# Reading an antibody interface on an eL8-family protein

The surface covered here is a largely helical face, formed by stretches near both ends of the target chain, where hydrophobic side chains lie among polar ones. The target is a ribosomal protein eL8/eL30/eS12/Gadd45 domain-containing protein from Bacillota, and the binder is an antibody Fv.

Target sequence: MNRNWLNFLGLALSAGAVLTGEQLVVQAVQNKKVYLVIVAEDTGENTYKKVTDKCKFYNIPCIQKAQSDELGHALGKDFRKVVGITDPNFAKALVKKMDA

Starting binder: VH: QVQLVQSGAEVKKPGASVKVSCKASGYTFTDNLLSWVRQAPGQGIEWMGWIIPSFDFINYAQKVQGRVTMTTDRSTSTAYMDLRSLRSDDTAVYYCARVEILGKGGPYELNGLDVWGQGTTVTVSS VL: DVVMTQSPLSLPVTLGQPASISCRSSQSVLNGNGNTLLNWFQQRPGQSPRRLIYKVSNRDSGVPDRFSGSGSGTDFTLKISRVEAEDVGFYYCMQDLPSSYTFGGGTKVEIK

A model of the two together, with the target as the first chain:
Amino acid sequence: MNRNWLNFLGLALSAGAVLTGEQLVVQAVQNKKVYLVIVAEDTGENTYKKVTDKCKFYNIPCIQKAQSDELGHALGKDFRKVVGITDPNFAKALVKKMDA
Amino acid sequence: QVQLVQSGAEVKKPGASVKVSCKASGYTFTDNLLSWVRQAPGQGIEWMGWIIPSFDFINYAQKVQGRVTMTTDRSTSTAYMDLRSLRSDDTAVYYCARVEILGKGGPYELNGLDVWGQGTTVTVSS
Amino acid sequence: DVVMTQSPLSLPVTLGQPASISCRSSQSVLNGNGNTLLNWFQQRPGQSPRRLIYKVSNRDSGVPDRFSGSGSGTDFTLKISRVEAEDVGFYYCMQDLPSSYTFGGGTKVEIK
Repeated sequence: MNRNWLNFLGLALSAGAVLTGEQLVVQAVQNKKVYLVIVAEDTGENTYKKVTDKCKFYNIPCIQKAQSDELGHALGKDFRKVVGITDPNFAKALVKKMDA
Repeated sequence: QVQLVQSGAEVKKPGASVKVSCKASGYTFTDNLLSWVRQAPGQGIEWMGWIIPSFDFINYAQKVQGRVTMTTDRSTSTAYMDLRSLRSDDTAVYYCARVEILGKGGPYELNGLDVWGQGTTVTVSS
Repeated sequence: DVVMTQSPLSLPVTLGQPASISCRSSQSVLNGNGNTLLNWFQQRPGQSPRRLIYKVSNRDSGVPDRFSGSGSGTDFTLKISRVEAEDVGFYYCMQDLPSSYTFGGGTKVEIK
């Protein structure tokens, strides 16, 4: 069960509900086009502060969870540090699965 | 041979409910999505929603949200669509159809509505 | 919601002649993997719909070569190179993003 949310994240990507990359995700936070931001546990301090400060300012939920290689593999890449969920139904379901 | 077999035709009065079943065989039921669509007589196709049994995740079309419940029974590989508070404009043929999930373990690929059930005619008349 | 607009609504065709059906989406139907999620379905009289084409141009197994799909951006086309009697029926385009699936209004192909 501990990897169920990562598998669901991969499905969300194929469904068109995921953005990746710090700049694209921060831009979407500023435009209120994301409903959840996930930041990898091994993200550097500058990126972490930038992303979490933006999420706080715009009232977007931001969760730090998983290593960047775990996020990357779920999304068909080697590494990903910043991930945004662009659909509210997928975002809600991801949060619920992360808490399990 | 992938197959979706639906329950038989239903005749209902306005205000009643209908529950249509869709039994899957020939594939791993829990590793794929099941979608429901409908087609009113002489009309196009309208999507109603889909369910992913393995993720306990349901996405309803906005037009039917609040009146529809989609469930599954994993032990019988059967999906159900329950539509409540029926109106005459709910008269339609209701179909279940599979969305295949490919690339298990990631990256996933969705292969939508590749297999269809035979349809279930629901007639709502006063 | 993504609106799918088909044209024509009715397409009378002479046997052996080509047919072409257009579908336009109100916005991009590209997913996070770079795939354009545009499909084509055939519904013969009295039958369930059957998928012909997925991801713009990929024919499903068992679909004759005379069916081809093309397009990019928001404009898509289904072509039948030589219409046969069995091709009579309705044709629908569909975008299949899981957050909202939408179908075009359909095109009736009939032999004149």

Binder residues carry H: (heavy chain) or L: (light chain) and are numbered sequentially along each chain; target residues have no prefix. Structures and binding changes are computed, not measured, and reflect how favorably each modelled interface is rated. Each candidate is made from and compared with the reference, the best design so far.

## 1. H:F55L/L:L97V

H:F55, in CDR-H2, rests against N4, N7, F8, L11 and K97, with a backbone hydrogen bond to K97. L:L97 grazes A15 and G16.

The mutations leave a weaker predicted binder, with no reliable placement on the target. Leucine may fill the site less well than a flat ring, though the valine could also contribute.

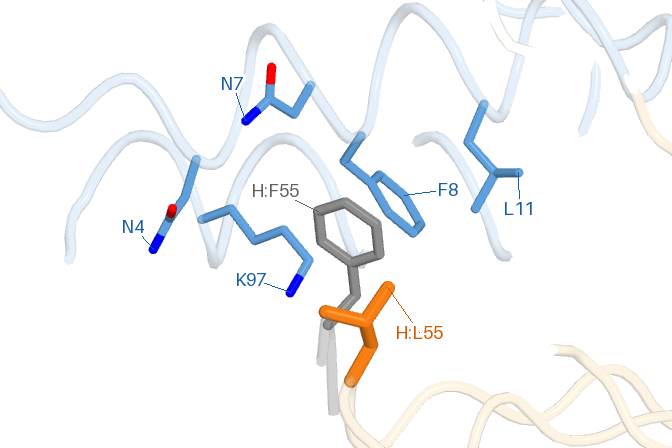
H:F55L beside N4, N7, F8, L11 and K97, with the old side chain gray, the new one orange and target residues blue. Each close-up shows one of several predicted models, with close polar atoms joined by dashes; some don't hold up in repeat predictions, and the text doesn't count them.

## 2. H:L110D/L:G32R

H:L110, in CDR-H3, contacts L11, S14 and A15. L:G32, in CDR-L1, forms a backbone-to-backbone hydrogen bond with L13.

This variant shows a large loss in predicted affinity, and its pose is uncertain. Aspartate beside nonpolar L11 and A15 is probably costly to desolvate, and arginine may crowd the light-chain loop.

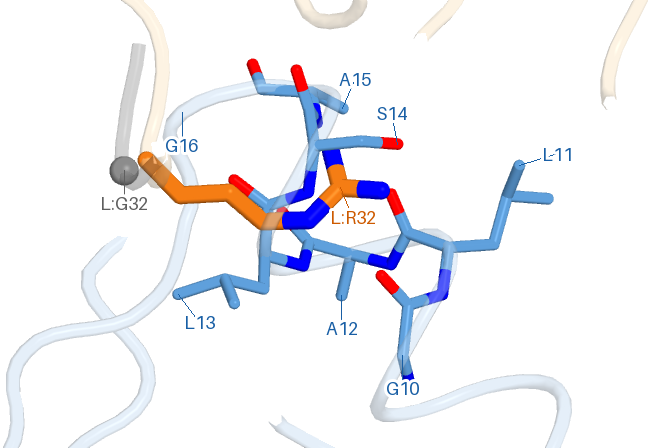
L:G32R laid onto the earlier pose, near target residues G10 through G16.

## 3. H:F55S/H:P107A

H:F55 lies against F8, L11 and their neighbors, while H:P107 just reaches G76.

The pair is predicted to be strongly affinity-reducing, and no convincing complex emerges. Serine likely leaves the ring's hydrophobic site unfilled; losing proline may also loosen CDR-H3.

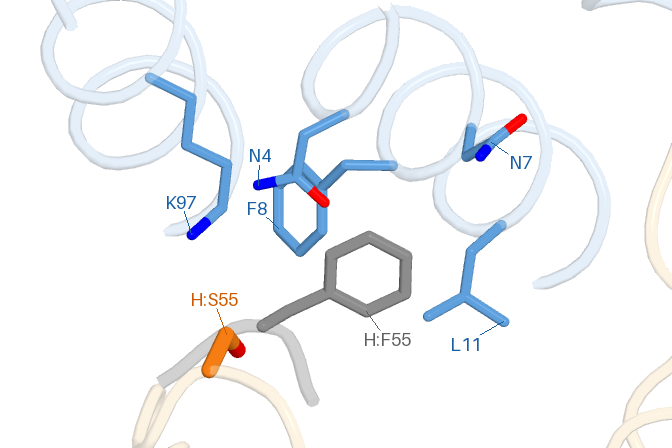
H:F55S laid onto the earlier pose, with N4, N7, F8, L11 and K97.

## 4. H:S54T/H:F57T

H:S54 has no lasting target contact. H:F57 sits against F8, N89, F90 and A93.

The result is a much weaker predicted binder without a dependable pose. Threonine cannot span an aromatic patch as phenylalanine does, and the added branch at H:54 may disturb the same loop.

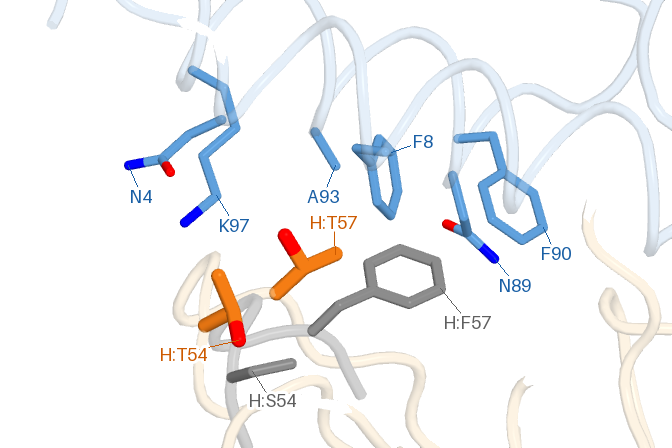
H:F57T and H:S54T with N4, F8, N89, F90, A93 and K97.

## 5. H:F57I/H:P107D

H:F57 bridges F8 and F90, and H:P107 skims G76.

Predicted affinity falls, and the binder's position is unresolved. Isoleucine keeps hydrophobicity, so ring shape may matter too, but the new aspartate confounds that reading.

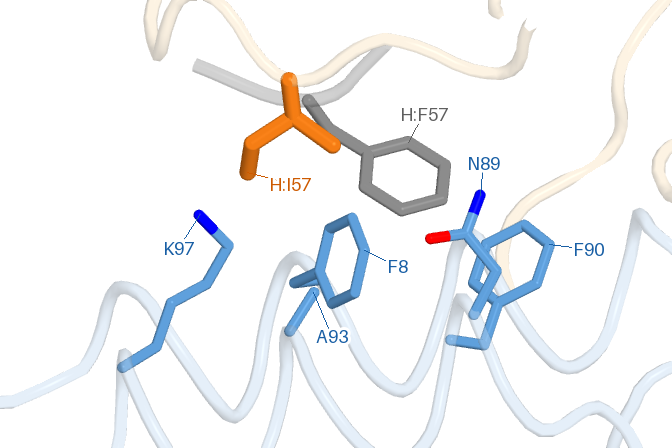
H:F57I laid onto the earlier pose, with F8, N89, F90, A93 and K97.

## 6. H:I58Q/L:L37T

H:I58 hydrogen-bonds to N89 through its backbone, and L:L37 lightly touches S14.

These mutations are predicted to be affinity-enhancing, and the candidate becomes the reference. H:Q58 keeps the backbone bond, while L:T37 makes no steady contact. In CDR-L3, L:L97 replaces L:P98 against A15, and L:S99 meets F90. The benefit may come from this resettling, and neither mutation can be credited alone.

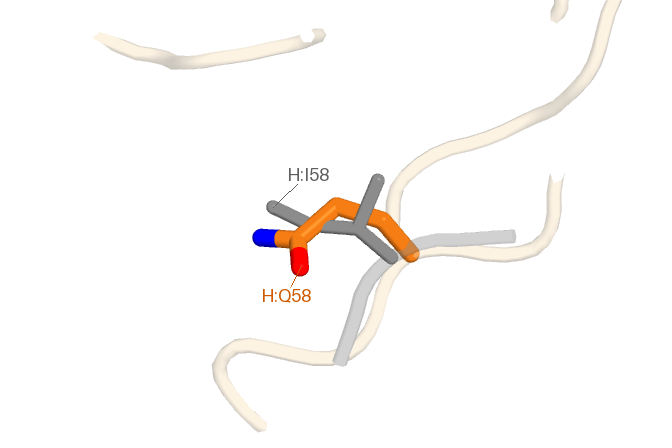
H:I58Q, with no target residue close enough to draw.

## 7. H:Q58L/L:N31M

H:Q58 holds the backbone bond to N89. L:N31 leans on S14 and hydrogen-bonds to its backbone.

The changes leave a far weaker predicted binder that cannot be placed with confidence. Leucine could still make a backbone bond, whereas methionine cannot replace asparagine's amide, making L:N31M the likelier cause.

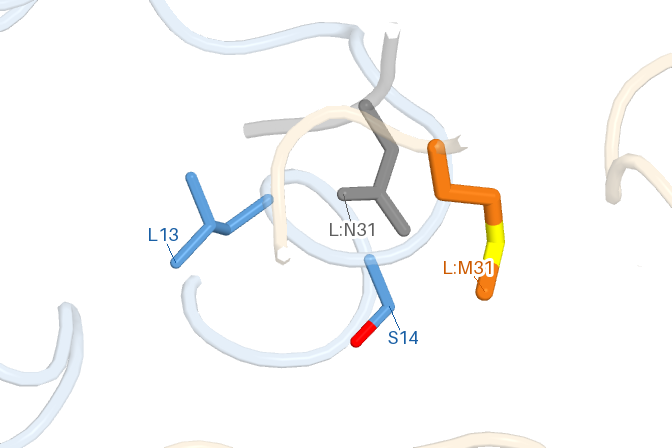
L:N31M beside L13 and S14.

## 8. H:F57D/H:G105R

H:F57 covers F8, N89, F90 and A93, while H:G105 brushes H73.

This variant suffers a steep loss in predicted affinity and has no settled pose. A carboxylate is probably a poor partner for the aromatic patch, and arginine may restrict a flexible turn.

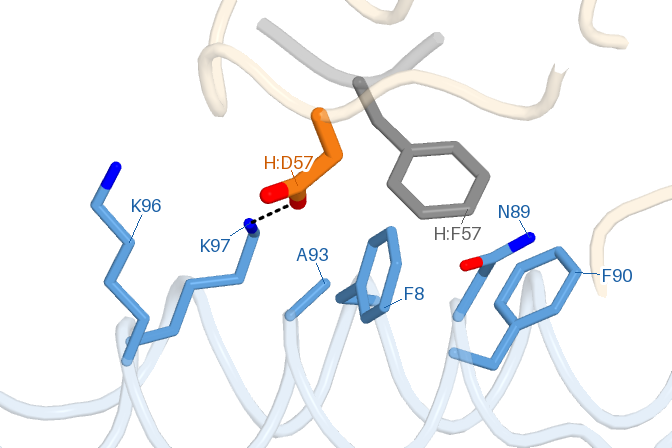
H:F57D with F8, N89, F90, A93, K96 and K97.

## 9. H:E109W/L:G32T

H:E109 grazes S14, and L:G32 pairs its backbone with that of L13.

The pair is predicted to be roughly affinity-neutral, so the reference stays. H:W109 still only grazes S14, and L:T32 skims L13 and V18 without the bond. New contacts near the target's N terminus, at M1 and R3, may offset those lost at N4, L11 and S14.

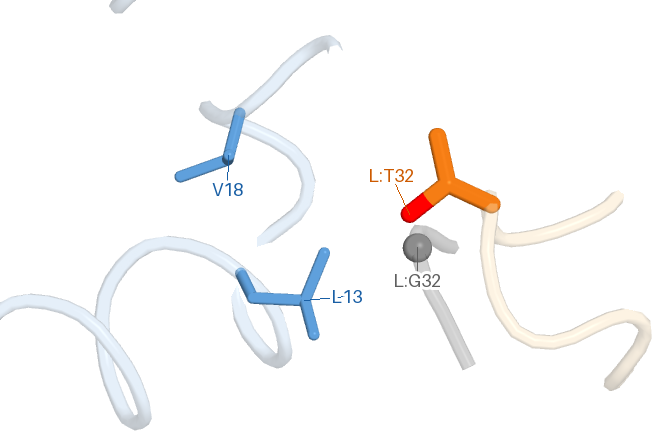
L:G32T beside L13 and V18.

## 10. H:F55L/H:Q58I

H:F55 occupies its site by F8 and L11, and H:Q58 bonds to N89.

The outcome is a much weaker predicted binder with no trustworthy pose. Since the starting design accommodates isoleucine at H:58, suspicion falls on H:F55L, which is shared with candidate 1.

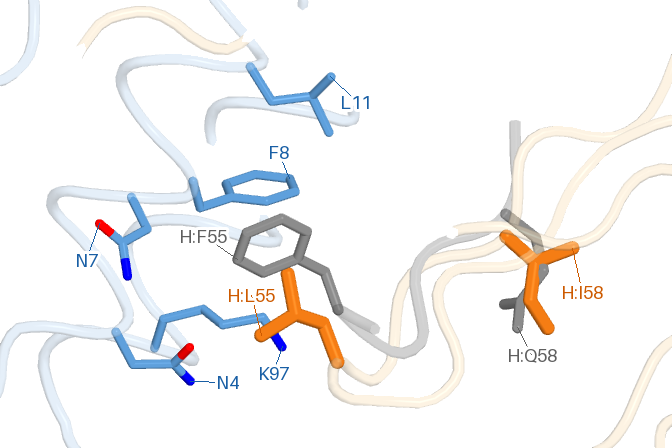
H:F55L and H:Q58I with N4, N7, F8, L11 and K97.

## 11. H:Y108T/L:G32S

H:Y108 lies across N7, G10 and L11, while L:G32 bonds to L13.

Predicted affinity drops sharply, and the pose becomes unclear. Threonine at L:32 was tolerated in candidate 9, so the lost ring is the likelier problem. G10 has no side chain and leaves a flat stretch of helix that suits an aromatic.

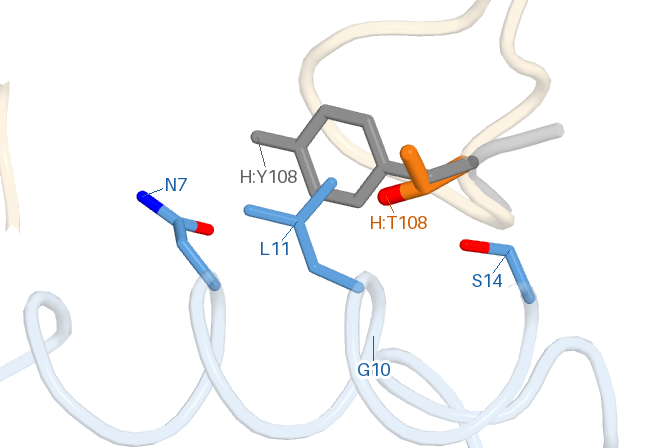
H:Y108T with N7, G10, L11 and S14.

## 12. H:F55K/H:L110H

Both H:F55 and H:L110 touch L11; the former also reaches F8 and K97, the latter A15.

The prediction is strongly affinity-reducing, with no well-defined complex. Both mutations bring polar groups to L11, and the lysine may also be repelled by K97.

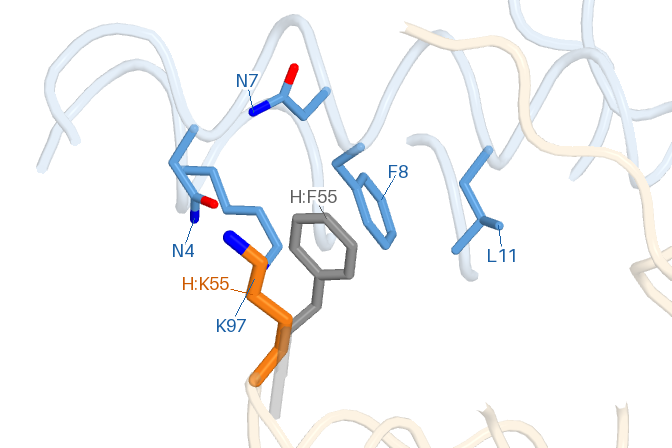
H:F55K laid onto the earlier pose, with N4, N7, F8, L11 and K97.

## 13. H:E109Y/L:N31S

H:E109 is only marginally in contact with S14, whose backbone hydrogen-bonds to L:N31.

The mutations leave a weaker predicted binder. H:Y109 stays peripheral, L:S31 disengages, and the L:G32 bond to L13 disappears. H:W50 gains A15, and H:L110 shifts from L11 to S14. Serine may be too short to hold CDR-L1 in place.

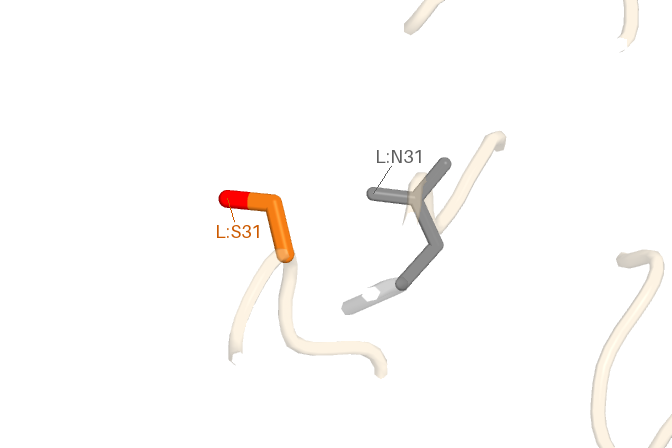
L:N31S, with the old binder laid onto the new pose and no target residue close enough to draw.

## 14. H:F57T/H:N59T

H:F57 contacts F8, N89, F90 and A93, and H:N59 hydrogen-bonds to N89.

This variant shows a loss in predicted affinity. H:T57 keeps F8 and A93 but gives up N89 and F90, while H:T59 merely brushes D87, N89 and F90. Both shorter side chains seem to loosen the hold around N89.

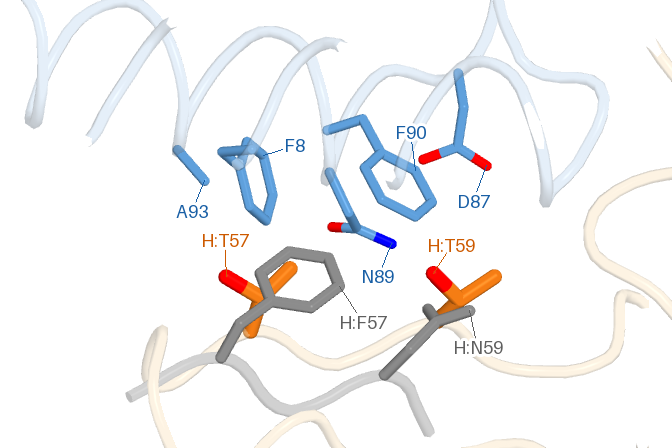
H:F57T and H:N59T with F8, D87, N89, F90 and A93.

## 15. H:T30S/H:G103K

Neither H:T30, in CDR-H1, nor H:G103, in CDR-H3, touches the target consistently.

The pair is predicted to be affinity-enhancing and gives the new reference. The new residues make no steady contact either, so direct contacts do not explain the gain. CDR-H3 may be reshaped: H:G105 now forms a backbone hydrogen bond with H73, and H:P107 meets L13 and A74. Meanwhile H:I101 leaves L11, H:L110 leaves A15, and L:N31 loses its bond to S14.

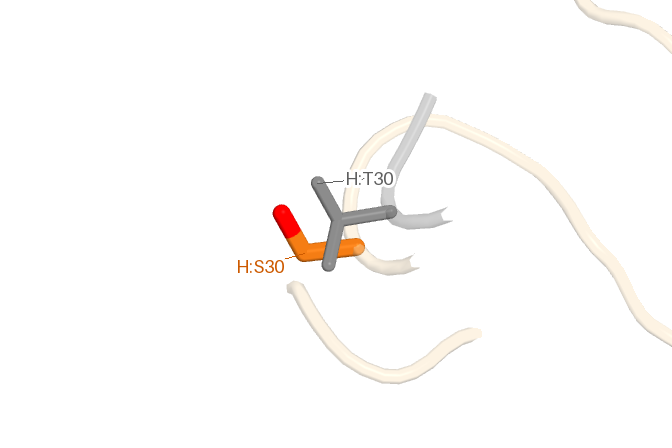
H:T30S, with no target residue close enough to draw.

## 16. H:N59I/H:Y108V

H:N59 hydrogen-bonds to N89. H:Y108 now covers G10 and L11 and shares a backbone bond with G10.

The changes leave a far weaker predicted binder. H:I59 rests on N89 and F90 without the bond, and H:V108 makes only a backbone bond to S14. The H:G105 bond to H73 and the H:P107 contact with L13 also go. Valine probably cannot cover the helix as a ring does, though H:N59I may share the blame.

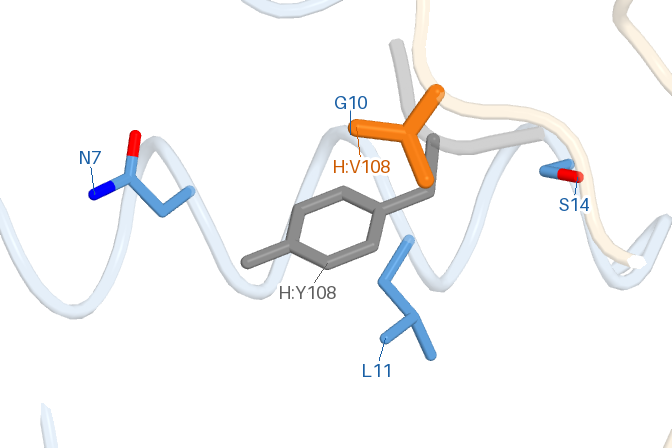
H:Y108V with N7, G10, L11 and S14.

## 17. H:Q58I/H:Y108F

H:Q58 bonds to N89 through its backbone, and H:Y108 lies over G10 and L11.

This variant shows a gain in predicted affinity and becomes the reference. H:F108 covers N7, G10 and L11 and makes a backbone bond to S14. H:W50 moves from F90 to L11, and L:S99 meets A15, while H:I58 and H:N59 both release N89. A ring without its hydroxyl may sit better on the helix, but the two mutations are not separated.

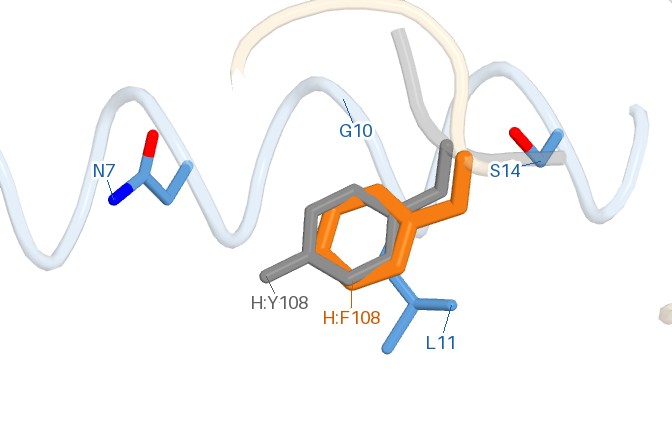
H:Y108F with N7, G10, L11 and S14.

## 18. H:F55Y/H:F57W

H:F55 fills the site lined by N4, N7, F8, L11 and K97, beside H:F57 on F8, N89, F90 and A93.

The pair is predicted to be strongly affinity-reducing. H:W57 takes over the former H:F55 site, leaving H:Y55 only its backbone bond to K97. H:I52 loses L11, and H:F108 loses its bond to S14. The larger rings appear to push the loop out of register, so aromaticity alone seems insufficient.

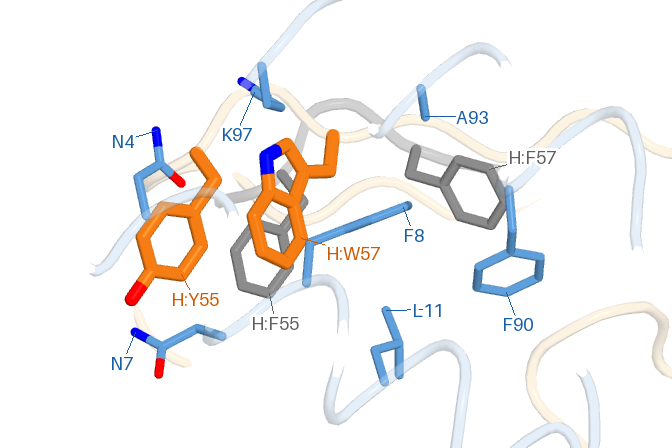
H:F57W and H:F55Y with N4, N7, F8, L11, F90, A93 and K97.

## What this target wants

Candidate 17 is the best design, with a confidently modelled interface and far better predicted binding than the start. It carries H:T30S/H:G103K/H:Y108F/L:L37T, with H:58 back at its original isoleucine.

Final binder: VH: QVQLVQSGAEVKKPGASVKVSCKASGYTFSDNLLSWVRQAPGQGIEWMGWIIPSFDFINYAQKVQGRVTMTTDRSTSTAYMDLRSLRSDDTAVYYCARVEILKKGGPFELNGLDVWGQGTTVTVSS VL: DVVMTQSPLSLPVTLGQPASISCRSSQSVLNGNGNTTLNWFQQRPGQSPRRLIYKVSNRDSGVPDRFSGSGSGTDFTLKISRVEAEDVGFYYCMQDLPSSYTFGGGTKVEIK

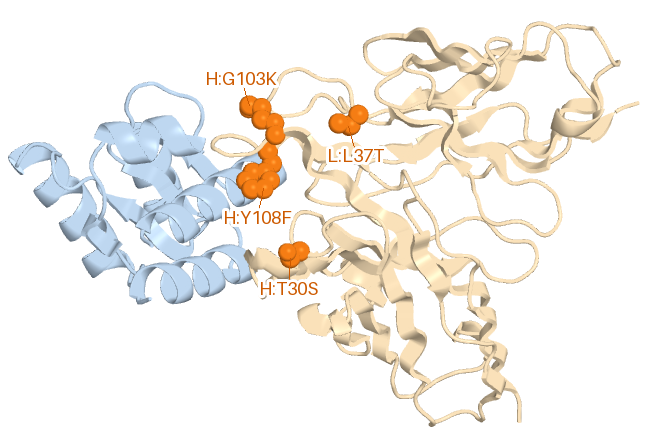
The final complex, with the target pale blue, the binder pale orange and side chains that differ from the start as orange spheres.

The predictions favor phenylalanine at three positions: H:55 against F8, L11 and K97, H:57 against F8, F90 and A93, and H:108 over N7, G10 and L11, where tyrosine also serves. H:W50 and H:I52 add hydrophobic cover at L11, H:P107 meets L13, L75 and G76, and L:P98 and L:S99 close over A15.

They disfavor small, aliphatic or charged replacements for those rings, and enlarging H:55 and H:57 together. More tentatively, since all mutations come in pairs, they favor keeping H:L110 nonpolar and retaining asparagine at L:31 and H:59. Positions with little direct contact offer room to vary, provided the rings stay seated.